# Side-chain swaps in a nanobody against a DUF4242 protein

The target is a DUF4242 domain-containing protein from Gammaproteobacteria.

Target sequence: MPMYVIEREVPGAHELTAEQLQEASRQSNAVRNELGSADLQWMHSYISEDKIYCVYIAKDTDIIQEHSRCLDIPISRVCRVGSVTNPTTGGA

Starting nanobody, numbered sequentially along the chain: EVQLVESGGGVVQPGRSLRLSCAASGFSISLHNMHWVRQAPGKGLEWIGNINLFGVPKYNPSLKSLVTISRDDSTNTLYLQMNSLRAEDTAIYYCARGNPLAGKGATLRKYFDSWGKGTLVTVSS

Predicted structure:
């Protein structure tokens, strides 16, 4: 299944509390279970100043759109990942 | 006990502005997707908009230039600002707590899991 990076505009995202992030994560898990967790796998998310970047492995972008609609969270960009590199890609 | 109490309704003249409040208790509004919905006399429910747990609002496209939704987490209160009111804005206005599992094909009981009793807004000369 393809990997995607989802960009979300969330003004003040860096100021979200641990309690808010925990509840958002719980709701995301509940929605993924409802949609079929085998078809939408959440790897992790990065919470920056005004943006959230979510990394999924998903069967298609339609299930990503549906997950975001259920949670009512914005999508500003959907990026399909072509390659992943790290230090070991260079022979480390 | 989860409770939602709307206030700020009343009789207003056309063209005026009005701000409604929804006081929440028994839960933190900062942890939930909170909605405003209205019902005009003899009509079905109309979704006005929401503010998600990240604090990002979204609006019914037909109303987005006329309304603003905000919240104050310190007072646990949701707000609806309505501008340029028209006679067709006469309705009972409800705040509601969203159910994220009420996606496509959701049963009616799962669409919102908590509602207020509503506040009446009458736009009349």
């Amino acid at each position: 299944m393809p990997m995607y990076v989802i960009e979300r505009e969330v003004p003040g995202a860096h100021e979200l509390t641990a309690e808010q992030l925990q509840e958002a994560s719980r709701q995301s898990n509940a929605v993924r279970n409802e949609l079929g967790s085998a078809d939408l796998q959440w790897m992790h998310s990065y919470i920056s100043e005004d943006k959230i970047y979510c990394v999924y492995i998903a069967k298609d972008t339609d299930i990503i759109q549906e997950h975001s609609r259920c949670l009512d969270i914005p999508i500003s960009r959907v990026c399909r990942v072509g390659s992943v590199t790290n230090p070991t890609t260079g022979g480390a | 006990e989860v409770q939602l109490v709307e206030s700020g309704g009343g009789v207003v003249q056309p063209g005026r502005s009005l701000r409604l409040s929804c006081a929440a208790s028994g839960f933190s509004i900062s942890l939930h997707n909170m909605h405003w919905v209205r019902q005009a006399p003899g009509k079905g429910l109309e979704w006005i908009g929401n503010i998600n747990l990240f604090g990002v609002p979204k609006y019914n496209p037909s109303l987005k230039s006329l309304v603003t939704i905000s919240r104050d987490d310190s007072t646990n209160t949701l707000y609806l600002q309505m501008n340029s009111l028209r006679a067709e804005d006469t309705a009972i206005y409800y705040c509601a707590r969203g159910n994220p599992l009420a996606g496509k094909g959701a049963t009616l009981r799962k669409y919102f899991d908590s509602w207020g009793k509503g506040t009446l807004v009458t736009v009349s000369s």

All structures and binding effects described here are computed, not measured.

1. Relative to the starting nanobody, our first baseline, L53Y makes a poorer predicted binder. Leu53 in the binder's CDR2 rests against Ala24 on a target helix. Tyrosine keeps that contact and also reaches the target's Gln27 and Ile73, but binder Ser30 loses its backbone hydrogen bond to target Gln20, and binder Lys104 leaves target Glu66. The larger ring may fit only by shifting the rest of the interface. Leucine stays.

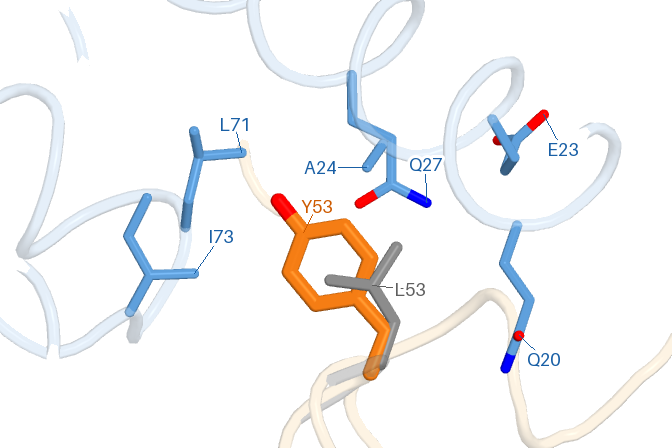
L53Y, with the old side chain in gray, the new one in orange and target residues, including Ala24, Gln27 and Ile73, in blue. In every panel, a dashed line is a polar contact in that particular model; the discussion ignores those that don't recur across predictions.

2. When it comes to K104R, predicted binding stays about where it was. Lys104 in the binder's CDR3 lies against the target's helical Glu66. Arginine keeps the positive charge but instead sits near the target's Arg69, which is also positive. Any repulsion seems to cost little, and the baseline keeps its lysine.

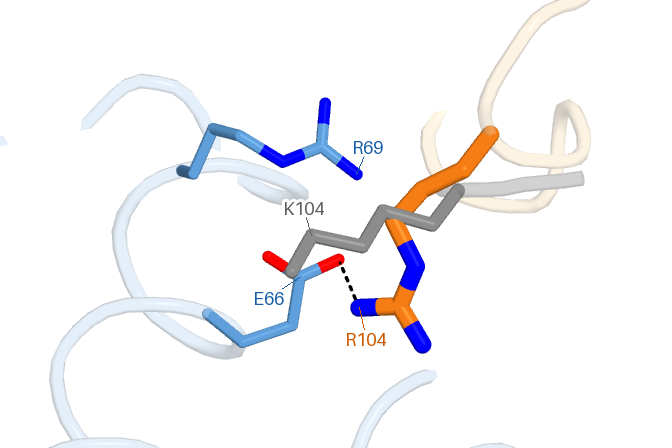
K104R beside target Glu66 and Arg69.

3. N52K versus the baseline comes out far worse in the prediction. Asn52 in the binder's CDR2 hydrogen-bonds to the backbone of Asp72 in a target loop. With lysine, the nanobody cannot be placed reliably, so there are no new contacts to read. A long, charged side chain is plausibly a poor substitute for a short amide this close to the target's backbone. The swap is dropped.

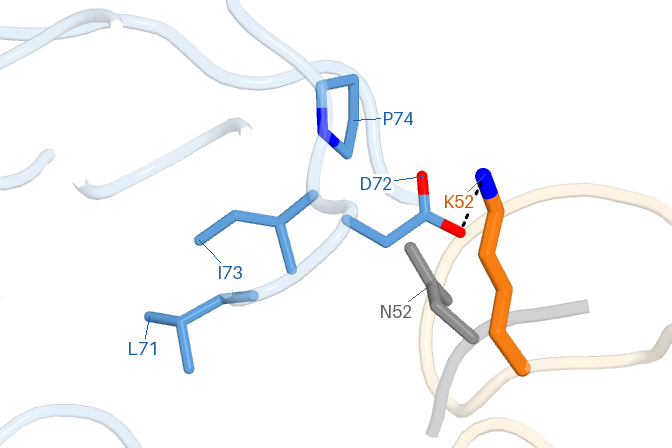
N52K with target Leu71, Asp72, Ile73 and Pro74.

4. Compared with the baseline, L53F gives a design expected to bind less well. Phenylalanine keeps the leucine's contact with target Ala24 and adds Gln27, while binder Asn33 gains a hydrogen bond to the backbone of target Leu71. However, its CDR2 neighbours Phe54 and Val56 lose their contacts with target Ala24 and Val10, respectively. Both aromatic swaps at this position disturb contacts elsewhere, which suggests that a ring is too bulky. Leu53 remains.

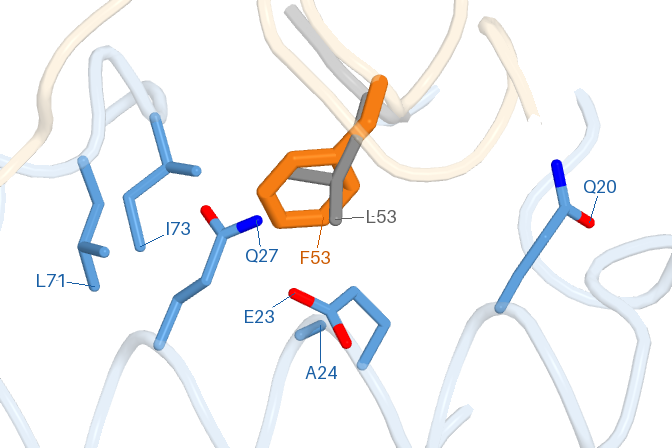
L53F among target residues including Glu23, Ala24 and Gln27.

5. With S30G, modelled binding is essentially unchanged. Ser30 in the binder's CDR1 makes a backbone hydrogen bond to the target's Gln20, whereas glycine only grazes that residue. The bond apparently contributes little on its own, perhaps because water can satisfy the same groups. The baseline keeps serine.

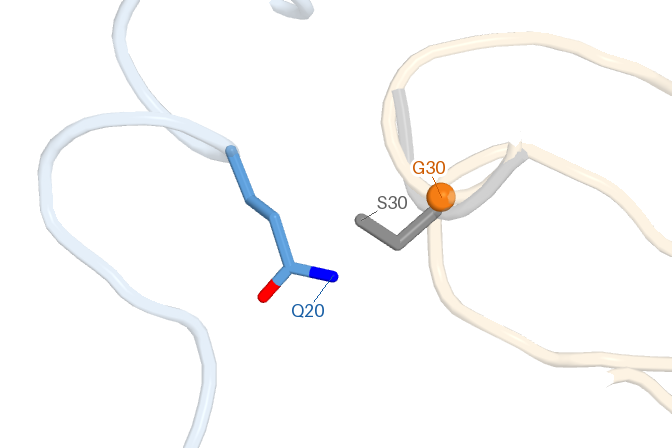
S30G next to target Gln20.

6. Set against the baseline, G98R is predicted to bind better. Gly98 in the binder's CDR3 has no consistent contact with the target, and the new arginine comes close to the target's Arg69. Two neighbouring positive charges would not normally help, so the contacts in this design do not explain the gain. G98R joins the baseline.

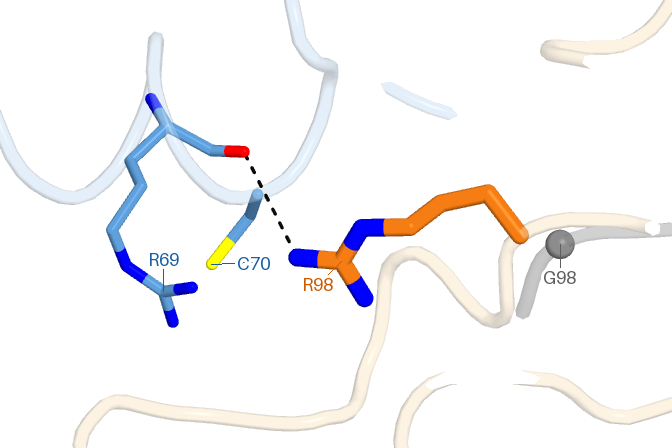
G98R with target Arg69 and Cys70.

7. Relative to this new baseline, P100L weakens predicted binding. Pro100 in the binder's CDR3 brushes the target's Gln27, Val31, Cys70 and Leu71, all in helices. Leucine presses more firmly on Gln27, Val31 and Leu71, and binder Leu101 picks up target Glu34. The added contact does not pay off, possibly because proline's ring holds the loop in a useful shape that leucine cannot maintain. Proline stays.

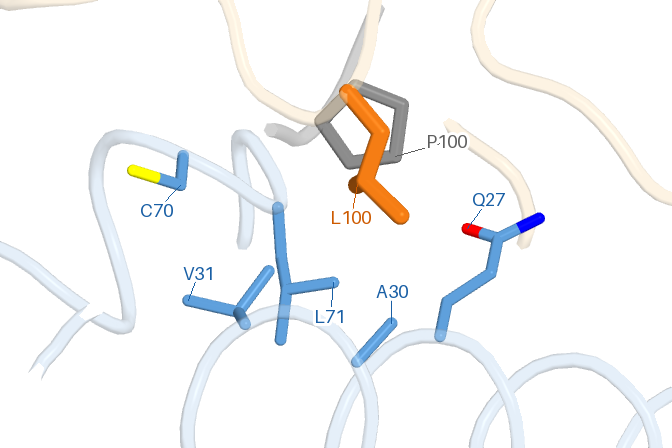
P100L facing target Gln27, Ala30, Val31, Cys70 and Leu71.

8. As for L31S, computed binding holds about level. Leu31 in the binder's CDR1 lies along the target's Glu19, Gln20 and Glu23 and makes a backbone hydrogen bond to Gln27. Serine keeps only the Glu23 contact and the hydrogen bond, while binder His32 now also meets Glu23. That may offset the loss of leucine's nonpolar surface. The swap is not carried forward.

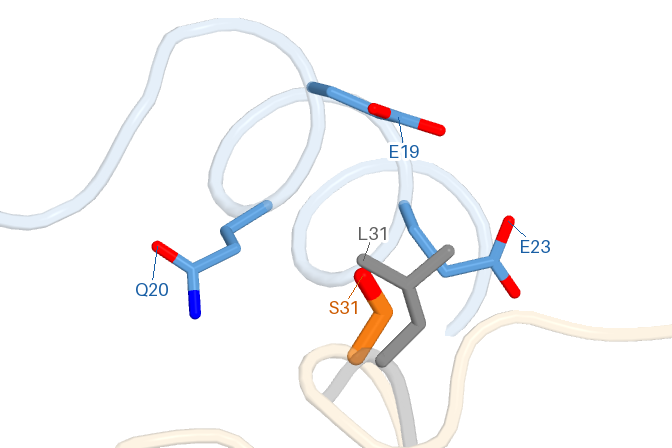
L31S alongside target Glu19, Gln20 and Glu23.

9. For L101F against the baseline, the prediction is far worse. Leu101 in the binder's CDR3 sits on Ala30 and Val31, a small hydrophobic patch on a target helix. Phenylalanine holds on to Ala30 alone. It is also hydrophobic, so the likely trouble is shape: a broad, flat ring may not settle where a branched chain does. Leucine is retained.

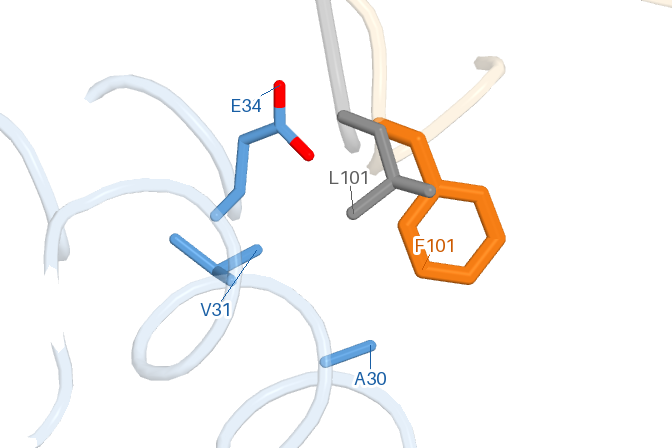
L101F with target Ala30, Val31 and Glu34.

10. Next to the baseline, L101V makes the nanobody a poorer predicted binder. Valine keeps the contacts with target Ala30 and Val31 and adds Glu34, and binder His32 gains a hydrogen bond to target Gln27. These contacts do not account for the decline. Valine is shorter and branches nearer the backbone, so it may fit the patch or the loop less comfortably. Leu101 stays again.

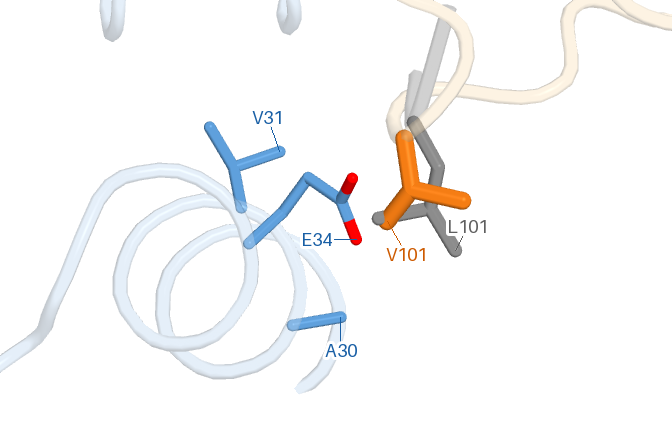
L101V with target Ala30, Val31 and Glu34.

11. When it comes to Y111L, predicted binding gets better. Tyr111 in the binder's CDR3 makes only glancing contact with the target's Arg69, and leucine has no lasting contact with the target at all. No new interaction explains the result, though the smaller side chain might let the loop settle more favorably. The baseline is now G98R+Y111L.

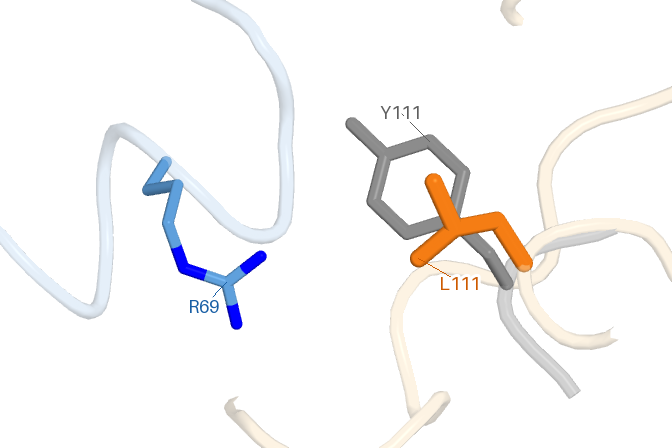
Y111L and target Arg69.

12. P100G versus that baseline comes out far worse in modelled binding. The binder's proline lightly touches target Gln27, Val31, Cys70 and Leu71, while glycine keeps only faint contact with Val31 and Cys70. Glycine both removes the side chain and frees the backbone. Since the larger leucine also fell short, proline's rigidity probably matters here. The swap is set aside.

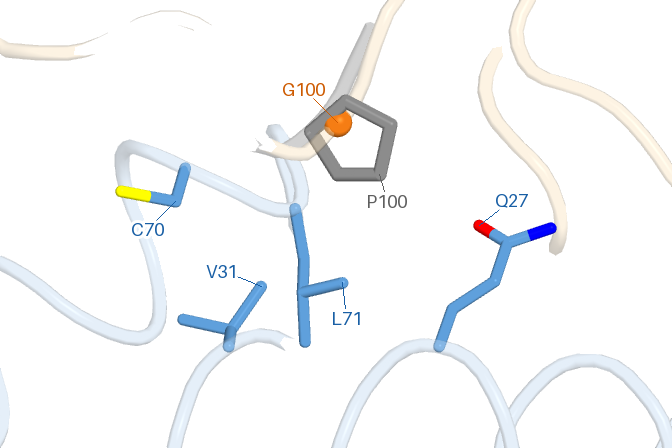
P100G facing target Gln27, Val31, Cys70 and Leu71.

13. Applied to the current baseline, N52K makes a far poorer predicted binder. The binder's Asn52 still hydrogen-bonds to the backbone of target Asp72, and the lysine design again yields no trustworthy arrangement of the two proteins. The same result on two backgrounds strengthens the inference that lysine does not fit this spot. Asparagine stays.

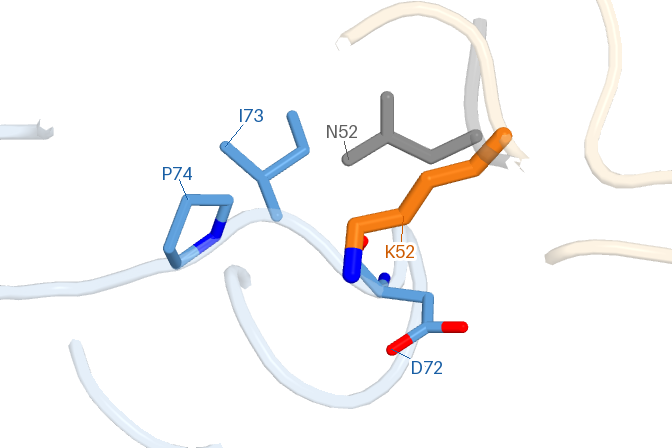
N52K beside target Asp72, Ile73 and Pro74.

14. With K58E, binding is predicted to improve. Lys58 in the binder's CDR2 forms a salt bridge with target Asp72, which glutamate gives up, merely skimming target Pro74. Elsewhere, binder Asn50 settles against Asp72 and binder Pro100 against target Gln27. Those closer fits may outweigh the lost bridge, and with Arg98 in the binder, Asp72 has another positive partner available. The baseline becomes K58E+G98R+Y111L.

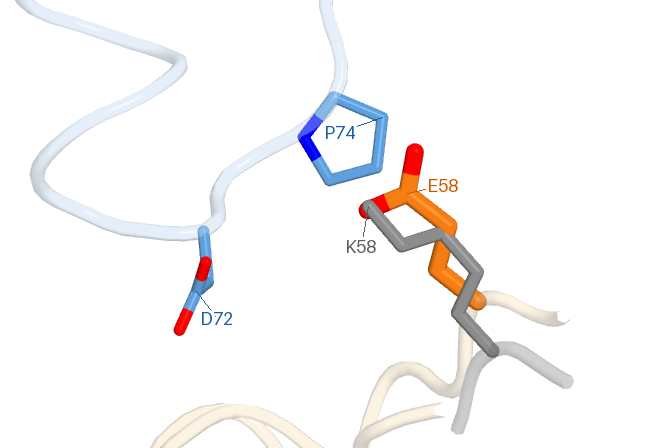
K58E with target Asp72 and Pro74.

15. R98K, weighed against the baseline, is about equivalent in predicted binding. By this stage the binder's Arg98 leans on target Cys70 and Asp72 and forms a salt bridge with the latter, though it is still near target Arg69. Lysine keeps the bridge and hydrogen-bonds to the backbone of Arg69 and Cys70. A long, positive side chain that reaches Asp72 seems to be the useful common feature. The baseline keeps arginine.

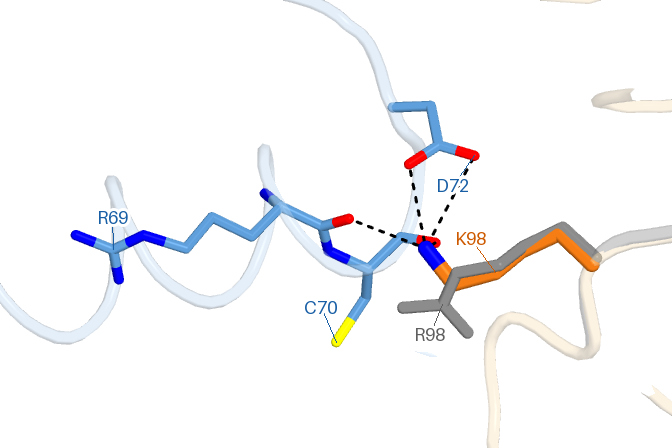
R98K with target Arg69, Cys70 and Asp72.

16. Relative to the baseline, L31H gives a design expected to bind more weakly. Histidine keeps the leucine's contact with target Glu23 and its backbone hydrogen bond to Gln27, but loses Glu19 and Gln20. Binder Ser30 also loses its backbone hydrogen bond to Gln20. These losses were tolerated separately in L31S and S30G, so the cost may come from combining them or from accommodating histidine's ring. Leu31 stays.

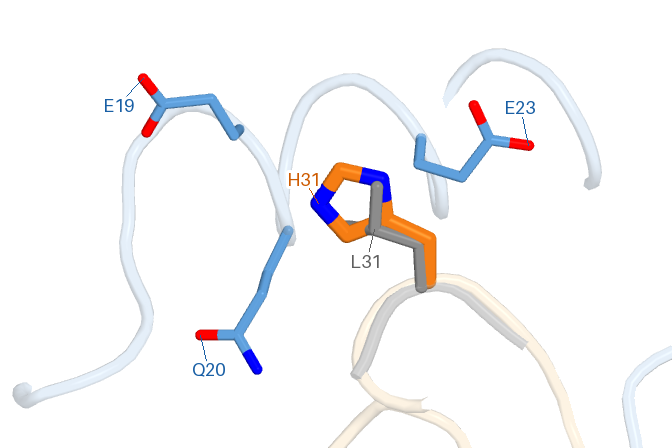
L31H alongside target Glu19, Gln20 and Glu23.

The best design overall is K58E+G98R+Y111L. It is predicted to bind far better than the starting nanobody, and its interface is modelled with confidence.

Final sequence: EVQLVESGGGVVQPGRSLRLSCAASGFSISLHNMHWVRQAPGKGLEWIGNINLFGVPEYNPSLKSLVTISRDDSTNTLYLQMNSLRAEDTAIYYCARRNPLAGKGATLRKLFDSWGKGTLVTVSS

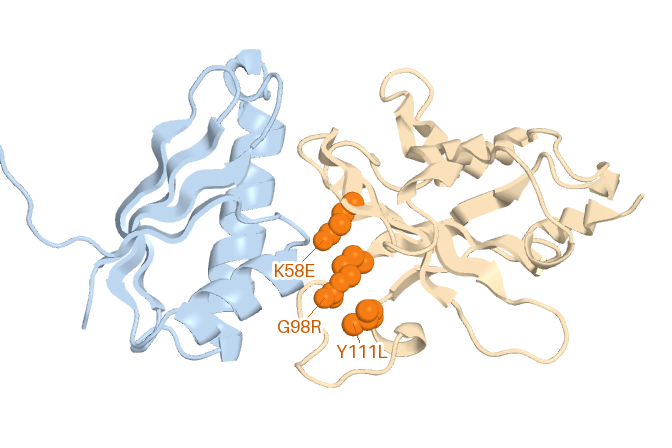
The whole final complex, with the target in pale blue, the binder in pale orange and the side chains that differ from the start as orange spheres.

The predictions favor a binder that surrounds the target's Asp72 with polar partners. In the final design, binder Asn52 hydrogen-bonds to that residue's backbone, His35 also hydrogen-bonds to it, and Asn33 and Asn50 lie against it. Binder position 98 supplies the salt bridge, with arginine and lysine serving about equally. With Arg98 present, leucine is favored over tyrosine at 111 and, with both in place, glutamate over lysine at 58, although neither makes a firm contact of its own.

On the target's nonpolar surfaces, the predictions favor hydrophobic side chains of a particular shape: leucine at binder position 53 against target Ala24, and leucine at 101 against target Ala30 and Val31, with proline beside it at 100. Binder Phe54 contacts target Val10, Leu16, Ala24, Ile52 and Ile73, with binder Val56 also on Val10, but neither was swapped, so their value is inferred from contacts alone. The binder has more latitude at 30, 31 and 104, which accept glycine, serine and arginine, respectively.

The swaps to avoid most, by predicted binding, are lysine at binder position 52, glycine at 100 and phenylalanine at 101. Tyrosine or phenylalanine at 53, leucine at 100, valine at 101 and histidine at 31 also carry a cost. Several of these touch more of the target than the residues they replace, so added contact alone is a poor guide to what the predictions favor.